# Designing a nanobody against Pedobacter ParE

The target is ParE, a plasmid stabilization system protein from Pedobacter, and the binder is a 125-residue nanobody. All structures and changes in binding described here are computed, not measured.

Target sequence: MELSVSFSEEAYETLFAIGVFLEDSWGYEYANKFINSVYQKIDLVAIQPFIYEPISLDNNVRKGVISKFTSFYYQVYEKEIRILFFFDNRQEPLIT

Starting nanobody: DVQLVESGGGLVQPGGSLRLSCAASGFSISNYVMGWFRQAPGKEREFIGAIRKSGHLTYYAISERGRFTISRDNSKNTLYLQMNSLRPEDTAVYYCAAIELRGLRVSDESNVAYWGQGTLVTVSS

Structure prediction before any mutation:
Amino acid sequence: MELSVSFSEEAYETLFAIGVFLEDSWGYEYANKFINSVYQKIDLVAIQPFIYEPISLDNNVRKGVISKFTSFYYQVYEKEIRILFFFDNRQEPLIT
Amino acid sequence: DVQLVESGGGLVQPGGSLRLSCAASGFSISNYVMGWFRQAPGKEREFIGAIRKSGHLTYYAISERGRFTISRDNSKNTLYLQMNSLRPEDTAVYYCAAIELRGLRVSDESNVAYWGQGTLVTVSS
Repeated sequence: MELSVSFSEEAYETLFAIGVFLEDSWGYEYANKFINSVYQKIDLVAIQPFIYEPISLDNNVRKGVISKFTSFYYQVYEKEIRILFFFDNRQEPLIT
Repeated sequence: DVQLVESGGGLVQPGGSLRLSCAASGFSISNYVMGWFRQAPGKEREFIGAIRKSGHLTYYAISERGRFTISRDNSKNTLYLQMNSLRPEDTAVYYCAAIELRGLRVSDESNVAYWGQGTLVTVSS
């Protein structure tokens, strides 16, 4: 059974920022392949929501992997998964 | 000299539509993430959305998702905002922005390299 998928505001913003970073660094085609692989992984998780172990039992948060550089964090609910945010370890650190 | 000039604003009835344009001169928008902001009377300026350099990924503030569409035509050096199902709450000065995104927050105005002059949209009966 496939669960529905929702994105938090932070998920939308972090995915956009990673896409911009990849396009700037390695061009449009590389960034687009990354975006496609994100949605492919989300589709898999919507079918197999428990494929990744939880990192926090308190909020049912799980860490999924897009690539060796990029992860996503999500929660599993009865009828949906909620994508919380994406993280790429190649992005510049925050100033301050 | 660098300039962003918005056009297409005006008076529109609730439920109506408008398409705003933002023409750039003195630089190529193909080198920038482009965005739209607005400032309603007596309010702080707020982020509407942004579009990647190639135009294939957009990000919208959640309140505007589904009603507004951002597009760009790099060959015409122009950014667009299609606004549908307009409400009186959409009354504002709309600003085009060229953005140099560093870090995570595209909505952070500190990333804006160039601002447009603004175009007024008034939604009233």

Numbering is sequential along each chain. The site is mostly helical, with a hydrophobic centre formed by target F16, A17 and V20. Target E9, E10, Y12 and E13 lie at one end, and target E23, D24 and Y28 at the other, so both flanks are acidic.

Each step makes one substitution in the parent, the best design so far. Residues belong to the nanobody unless marked as the target's.

## CDR3 along the target helix

Step 1, G103I, is predicted to be damaging. G103 only grazes target A17 and Q91, and with isoleucine the model cannot place the nanobody reliably. The loop may need glycine's small size or backbone freedom here.

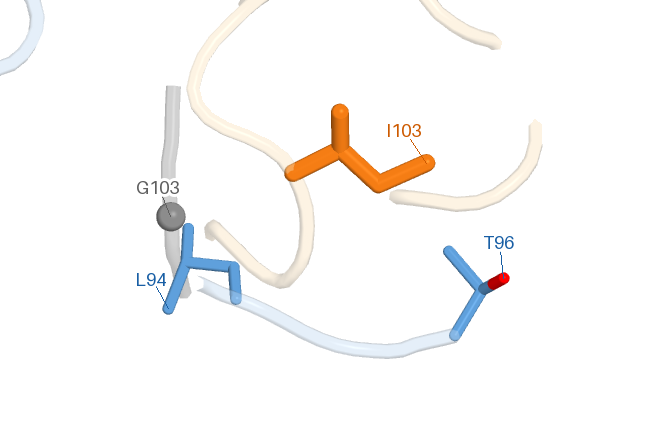
G103I near target L94 and T96, with the old side chain in gray, the new one in orange and target residues in blue. In every panel, a dashed line is a polar contact in that particular model; some don't hold up in repeat predictions, and the text doesn't count them.

In step 2, L101I makes the nanobody less likely to bind, by the model. L101 rests against target A17 and V20, while the variant has no dependable pose. Isoleucine is similarly hydrophobic but branches nearer the backbone, which suggests that shape matters.

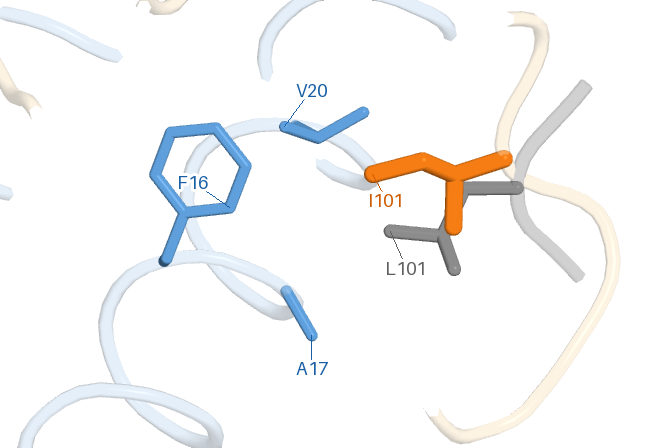
L101I beside target F16, A17 and V20.

The prediction for step 3, S107Y, is that it damages binding. S107 lightly brushes target E13, and the tyrosine variant's placement is uncertain. There may be too little room for a ring.

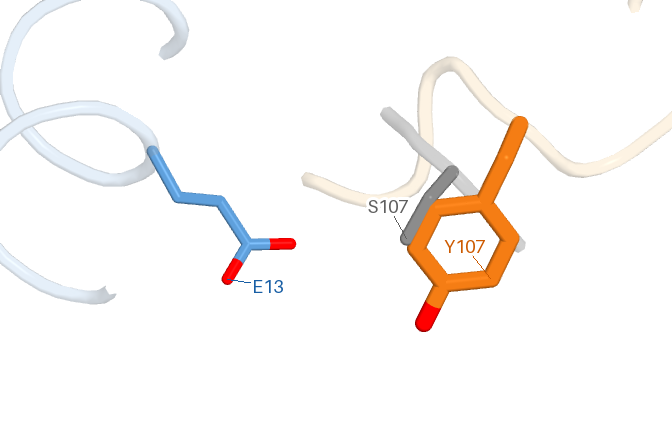
S107Y beside target E13.

Step 4, L104I, is predicted to be tolerated, without a gain that would replace the parent. Leucine skims target E13, A17 and Q91, and isoleucine sits just as loosely by target E13, T14, A17 and L94.

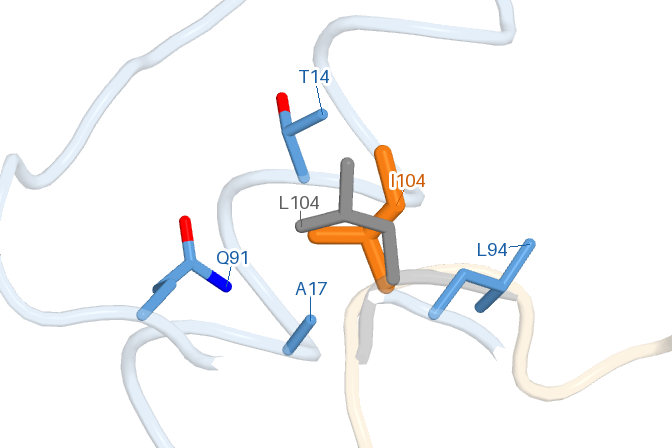
L104I with target T14, A17, Q91 and L94.

With R105D in step 5, the model finds binding less likely. R105 forms a salt bridge with target E13, whereas the variant has no reliable pose. Aspartate probably turns attraction to this acidic flank into repulsion. The starting design remains the parent.

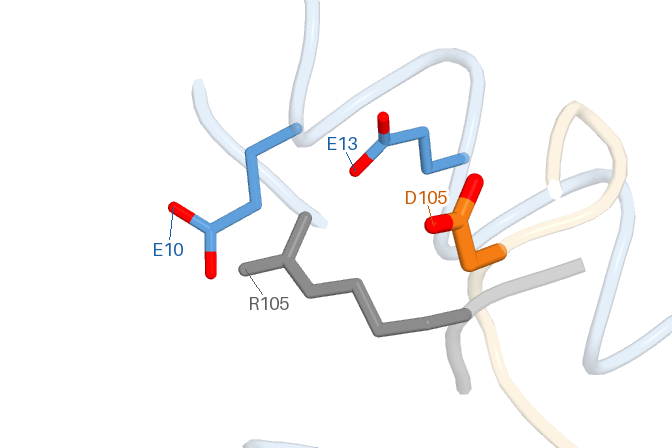
R105D with target E10 and E13.

## CDR2 and CDR1 around target F16

Step 6, Y59N, is predicted to be strongly advantageous and becomes the parent. Y59 in CDR2 hydrogen-bonds to target E9 and lies against target E9, Y12, E13 and F16, yet the asparagine holds no consistent contact at this stage.

The gains appear elsewhere. R105 adds a salt bridge to target E10, S107 gains a backbone hydrogen bond with target E13, and framework R65 trades its salt bridge to target E9 for a hydrogen bond to target Y12. Removing the ring may let the nanobody settle differently, so even a well-connected side chain can be worth replacing.

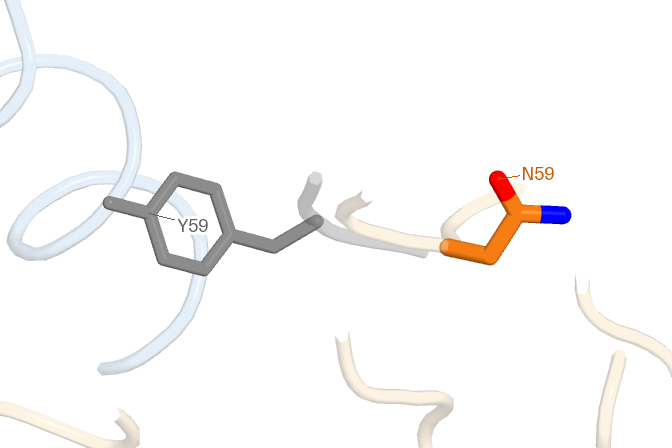
Y59N, with the old binder laid onto the new pose and no target residue close enough to draw.

In step 7, V33W leaves the design far less likely to bind, by the model. V33 in CDR1 sits against target F16 and V20, and with tryptophan no trustworthy pose emerges. Its double ring probably crowds the hydrophobic centre.

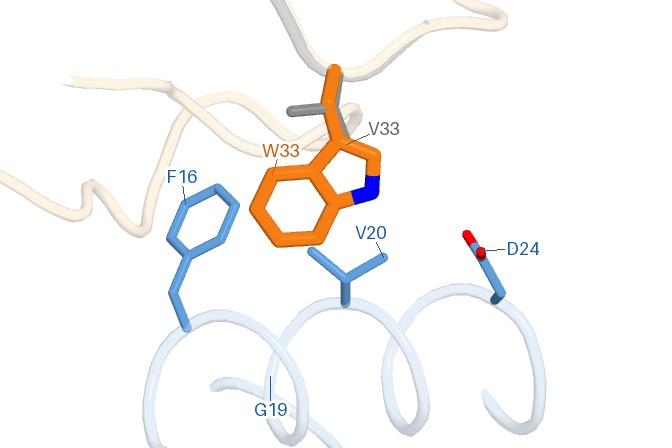
V33W, laid onto the earlier design's pose, with target F16, G19, V20 and D24.

## CDR3 between target E10 and V20

Step 8, S107E, is predicted to be severely damaging. In this parent, S107 hydrogen-bonds to target E13 through both backbone and side chain. The variant cannot be placed with confidence, plausibly because a longer, negative side chain now faces that carboxylate.

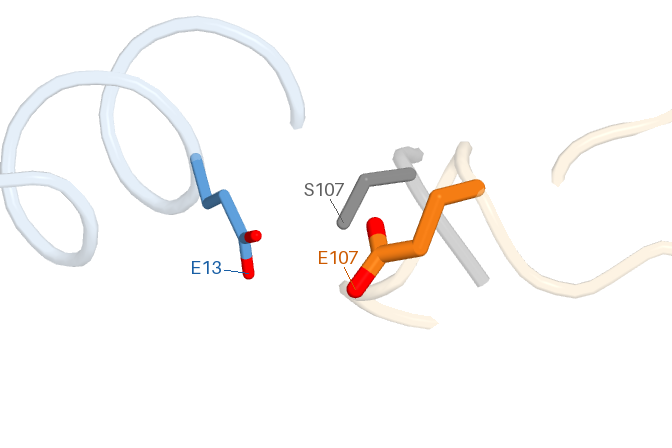
S107E beside target E13.

The model makes binding much less likely after L101V, step 9. Leucine now spans target F16, A17 and V20, but the shorter valine reaches only target V20. Together with L101I, this suggests that the patch needs leucine's reach and branching.

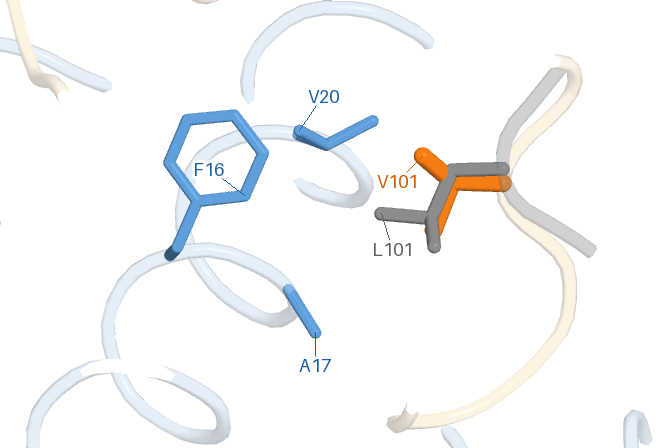
L101V with target F16, A17 and V20.

For R105F in step 10, the predicted damage is large. Phenylalanine still leans on target E13, as arginine does, but the salt bridges to target E10 and E13 are gone. Both replacements tried here remove the positive charge, which is probably what this position supplies.

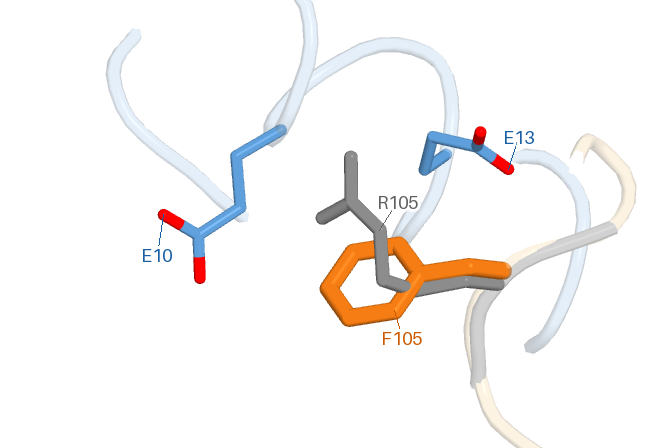
R105F beside target E10 and E13.

Step 11, S107N, is far less likely to bind than the parent, by the model. Serine's hydrogen bonds give way to a glancing contact with target E13. R105 also loses its salt bridge to target E10 and its packing against target E13, and V106 loses its backbone hydrogen bond to target E13. Even a modest polar enlargement seems to unseat this stretch of loop.

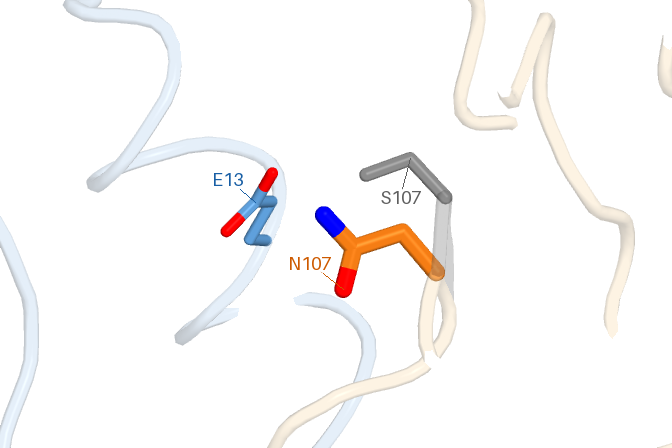
S107N next to target E13.

In step 12, S107F is predicted to be highly damaging. Phenylalanine has no hydroxyl to offer target E13, and the model finds no convincing pose. Every replacement tried for S107 is larger than serine, consistent with a tight space. The Y59N design remains the parent.

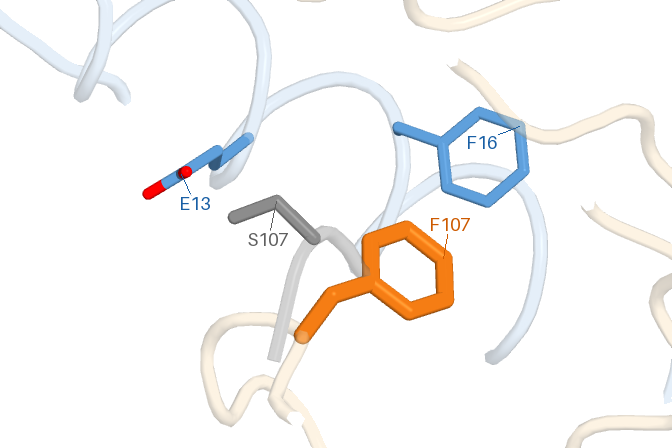
S107F with target E13 and F16.

## CDR2 and CDR1 from target F16 to Y28

Step 13, R52S, makes binding more likely, by the model, and is carried forward with Y59N. Arginine lies across target F16, G19, V20 and E23, forming a salt bridge to target E23 and a hydrogen bond to target N32. Serine simply hydrogen-bonds to target E23.

Meanwhile, L57 gains contact with target G19 and framework I62 gains a backbone hydrogen bond with target E9, although R65 loses its hydrogen bond to target Y12. The smaller residue may allow an overall fit that outweighs the lost salt bridge.

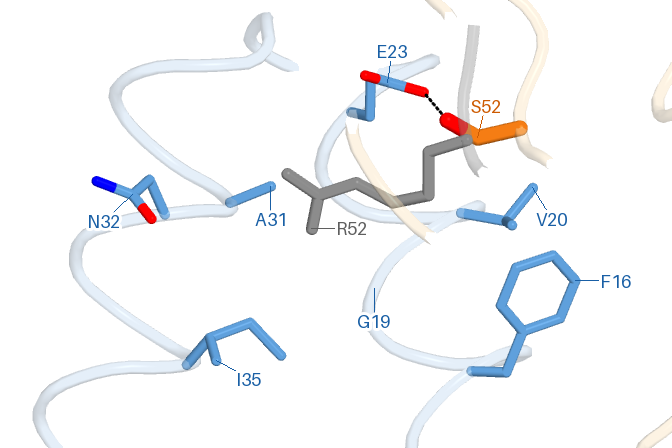
R52S with target F16, G19, V20, E23, A31, N32 and I35.

L57R, in step 14, is predicted to be damaging. Leucine nestles against target F16, G19 and E23. Arginine still meets target F16 and G19, and adds a salt bridge to target E23 and a hydrogen bond to target N32. However, S52 loses its bond to target E23, V33 its contact with target V20, and R105 its packing against target E13. The new polar contacts apparently do not repay that disruption.

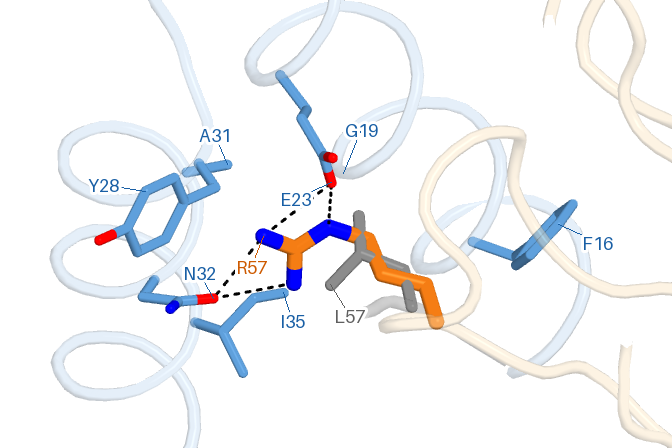
L57R with target F16, G19, E23, Y28, A31, N32 and I35.

Step 15, V33F, lowers the modelled likelihood of binding. Like valine, phenylalanine contacts target F16 and V20. Yet A50 leaves target F16, S52 loses its hydrogen bond to target E23, and K53 loses its salt bridge to target D24. As with tryptophan, excess bulk is the likely cause.

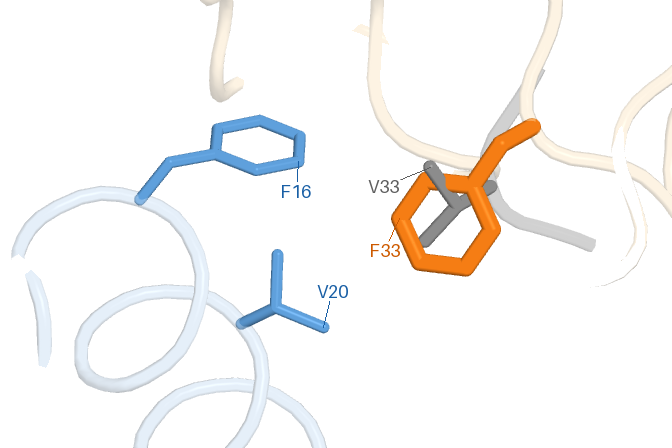
V33F beside target F16 and V20.

In step 16, H56Y is predicted to be tolerated, with about the same outcome as the parent, which is kept. Either ring rests against target Y28, so the two aromatic residues appear to do the same job.

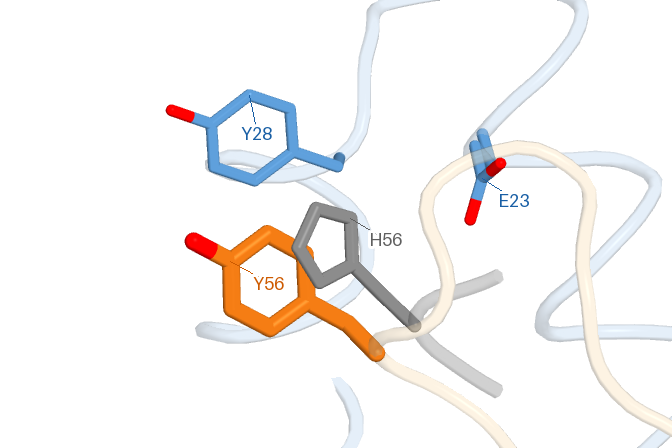
H56Y with target E23 and Y28.

## The flanks of the site

Step 17, N59D, is about as likely to bind as the parent, by the model, and is not adopted. N59 by now lies against target Y12 and F16, and aspartate does likewise. It also brings a negative charge near target E13, and V106 loses its backbone hydrogen bond to that residue. The contacts do not explain why this costs so little.

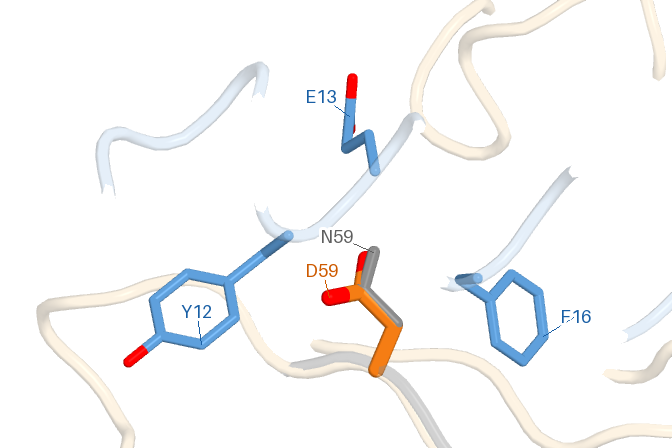
N59D with target Y12, E13 and F16.

The model predicts that S54H, step 18, is damaging. Histidine keeps serine's hydrogen bond to target E23 and adds packing against target E23 and Y28. At the other end of the site, I62 loses its backbone hydrogen bond to target E9, so the larger residue may shift the whole nanobody.

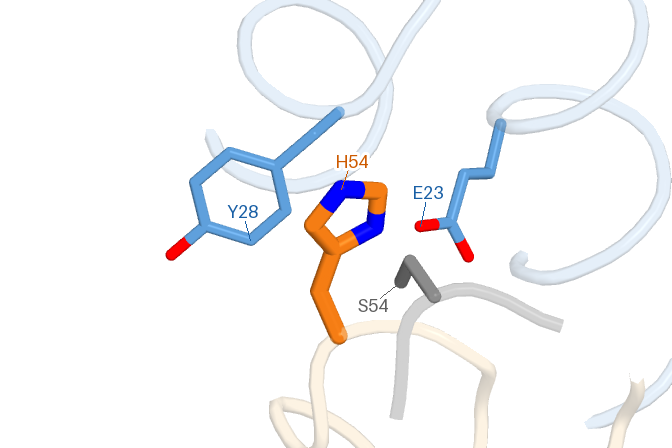
S54H beside target E23 and Y28.

In step 19, L104G is predicted to be neutral, and the parent stays. Leucine makes only faint contact with target E13, T14, A17 and Q91, and glycine just grazes target A17. Taken with L104I, this suggests that the side chain contributes little.

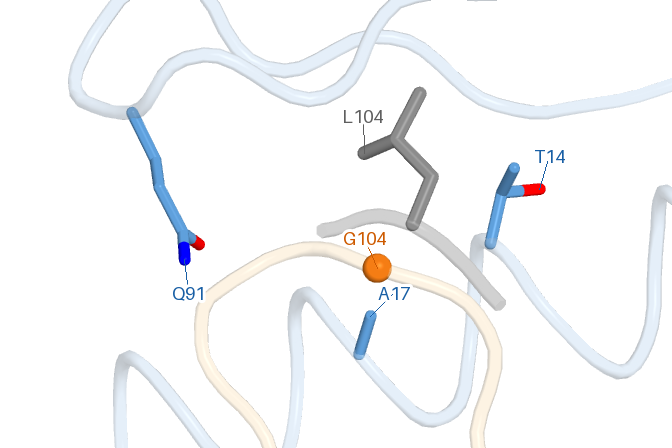
L104G with target T14, A17 and Q91.

## The interface as a whole

The best design is Y59N+R52S. By the model it is far more likely to bind than the starting nanobody, and its interface is predicted with confidence.

Final nanobody: DVQLVESGGGLVQPGGSLRLSCAASGFSISNYVMGWFRQAPGKEREFIGAISKSGHLTNYAISERGRFTISRDNSKNTLYLQMNSLRPEDTAVYYCAAIELRGLRVSDESNVAYWGQGTLVTVSS

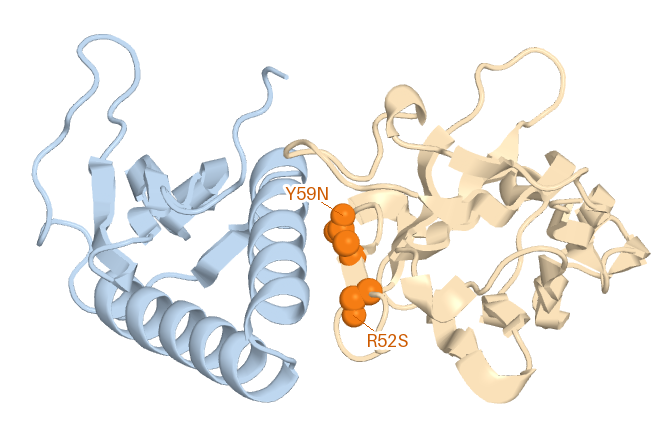
The whole final complex, with the target in pale blue, the binder in pale orange and the Y59N+R52S side chains as orange spheres.

At the centre, the predictions favor aliphatic side chains of the right size. V33, A50, L57, L101 and V106 surround target F16, with V33 and L101 also covering target V20. They disfavor aromatic bulk at 33, arginine at 57 and beta-branched residues at 101.

Toward target E10 and E13, they favor a positive arginine at 105, a small hydrogen-bonding serine at 107, and glycine over isoleucine at 103. A compact polar residue is preferred to tyrosine at 59, while framework I62 and R65 rest against target Y12. Toward target E23 and D24, the favored design uses serines at 52 and 54 for hydrogen bonds and K53 for a salt bridge. Position 56 accepts either ring tried, and 104 is permissive.

Overall, the predictions favor a snug hydrophobic centre bordered by small polar residues and well-placed positive charges, and they warn against larger side chains that add local contacts at the expense of others across the site.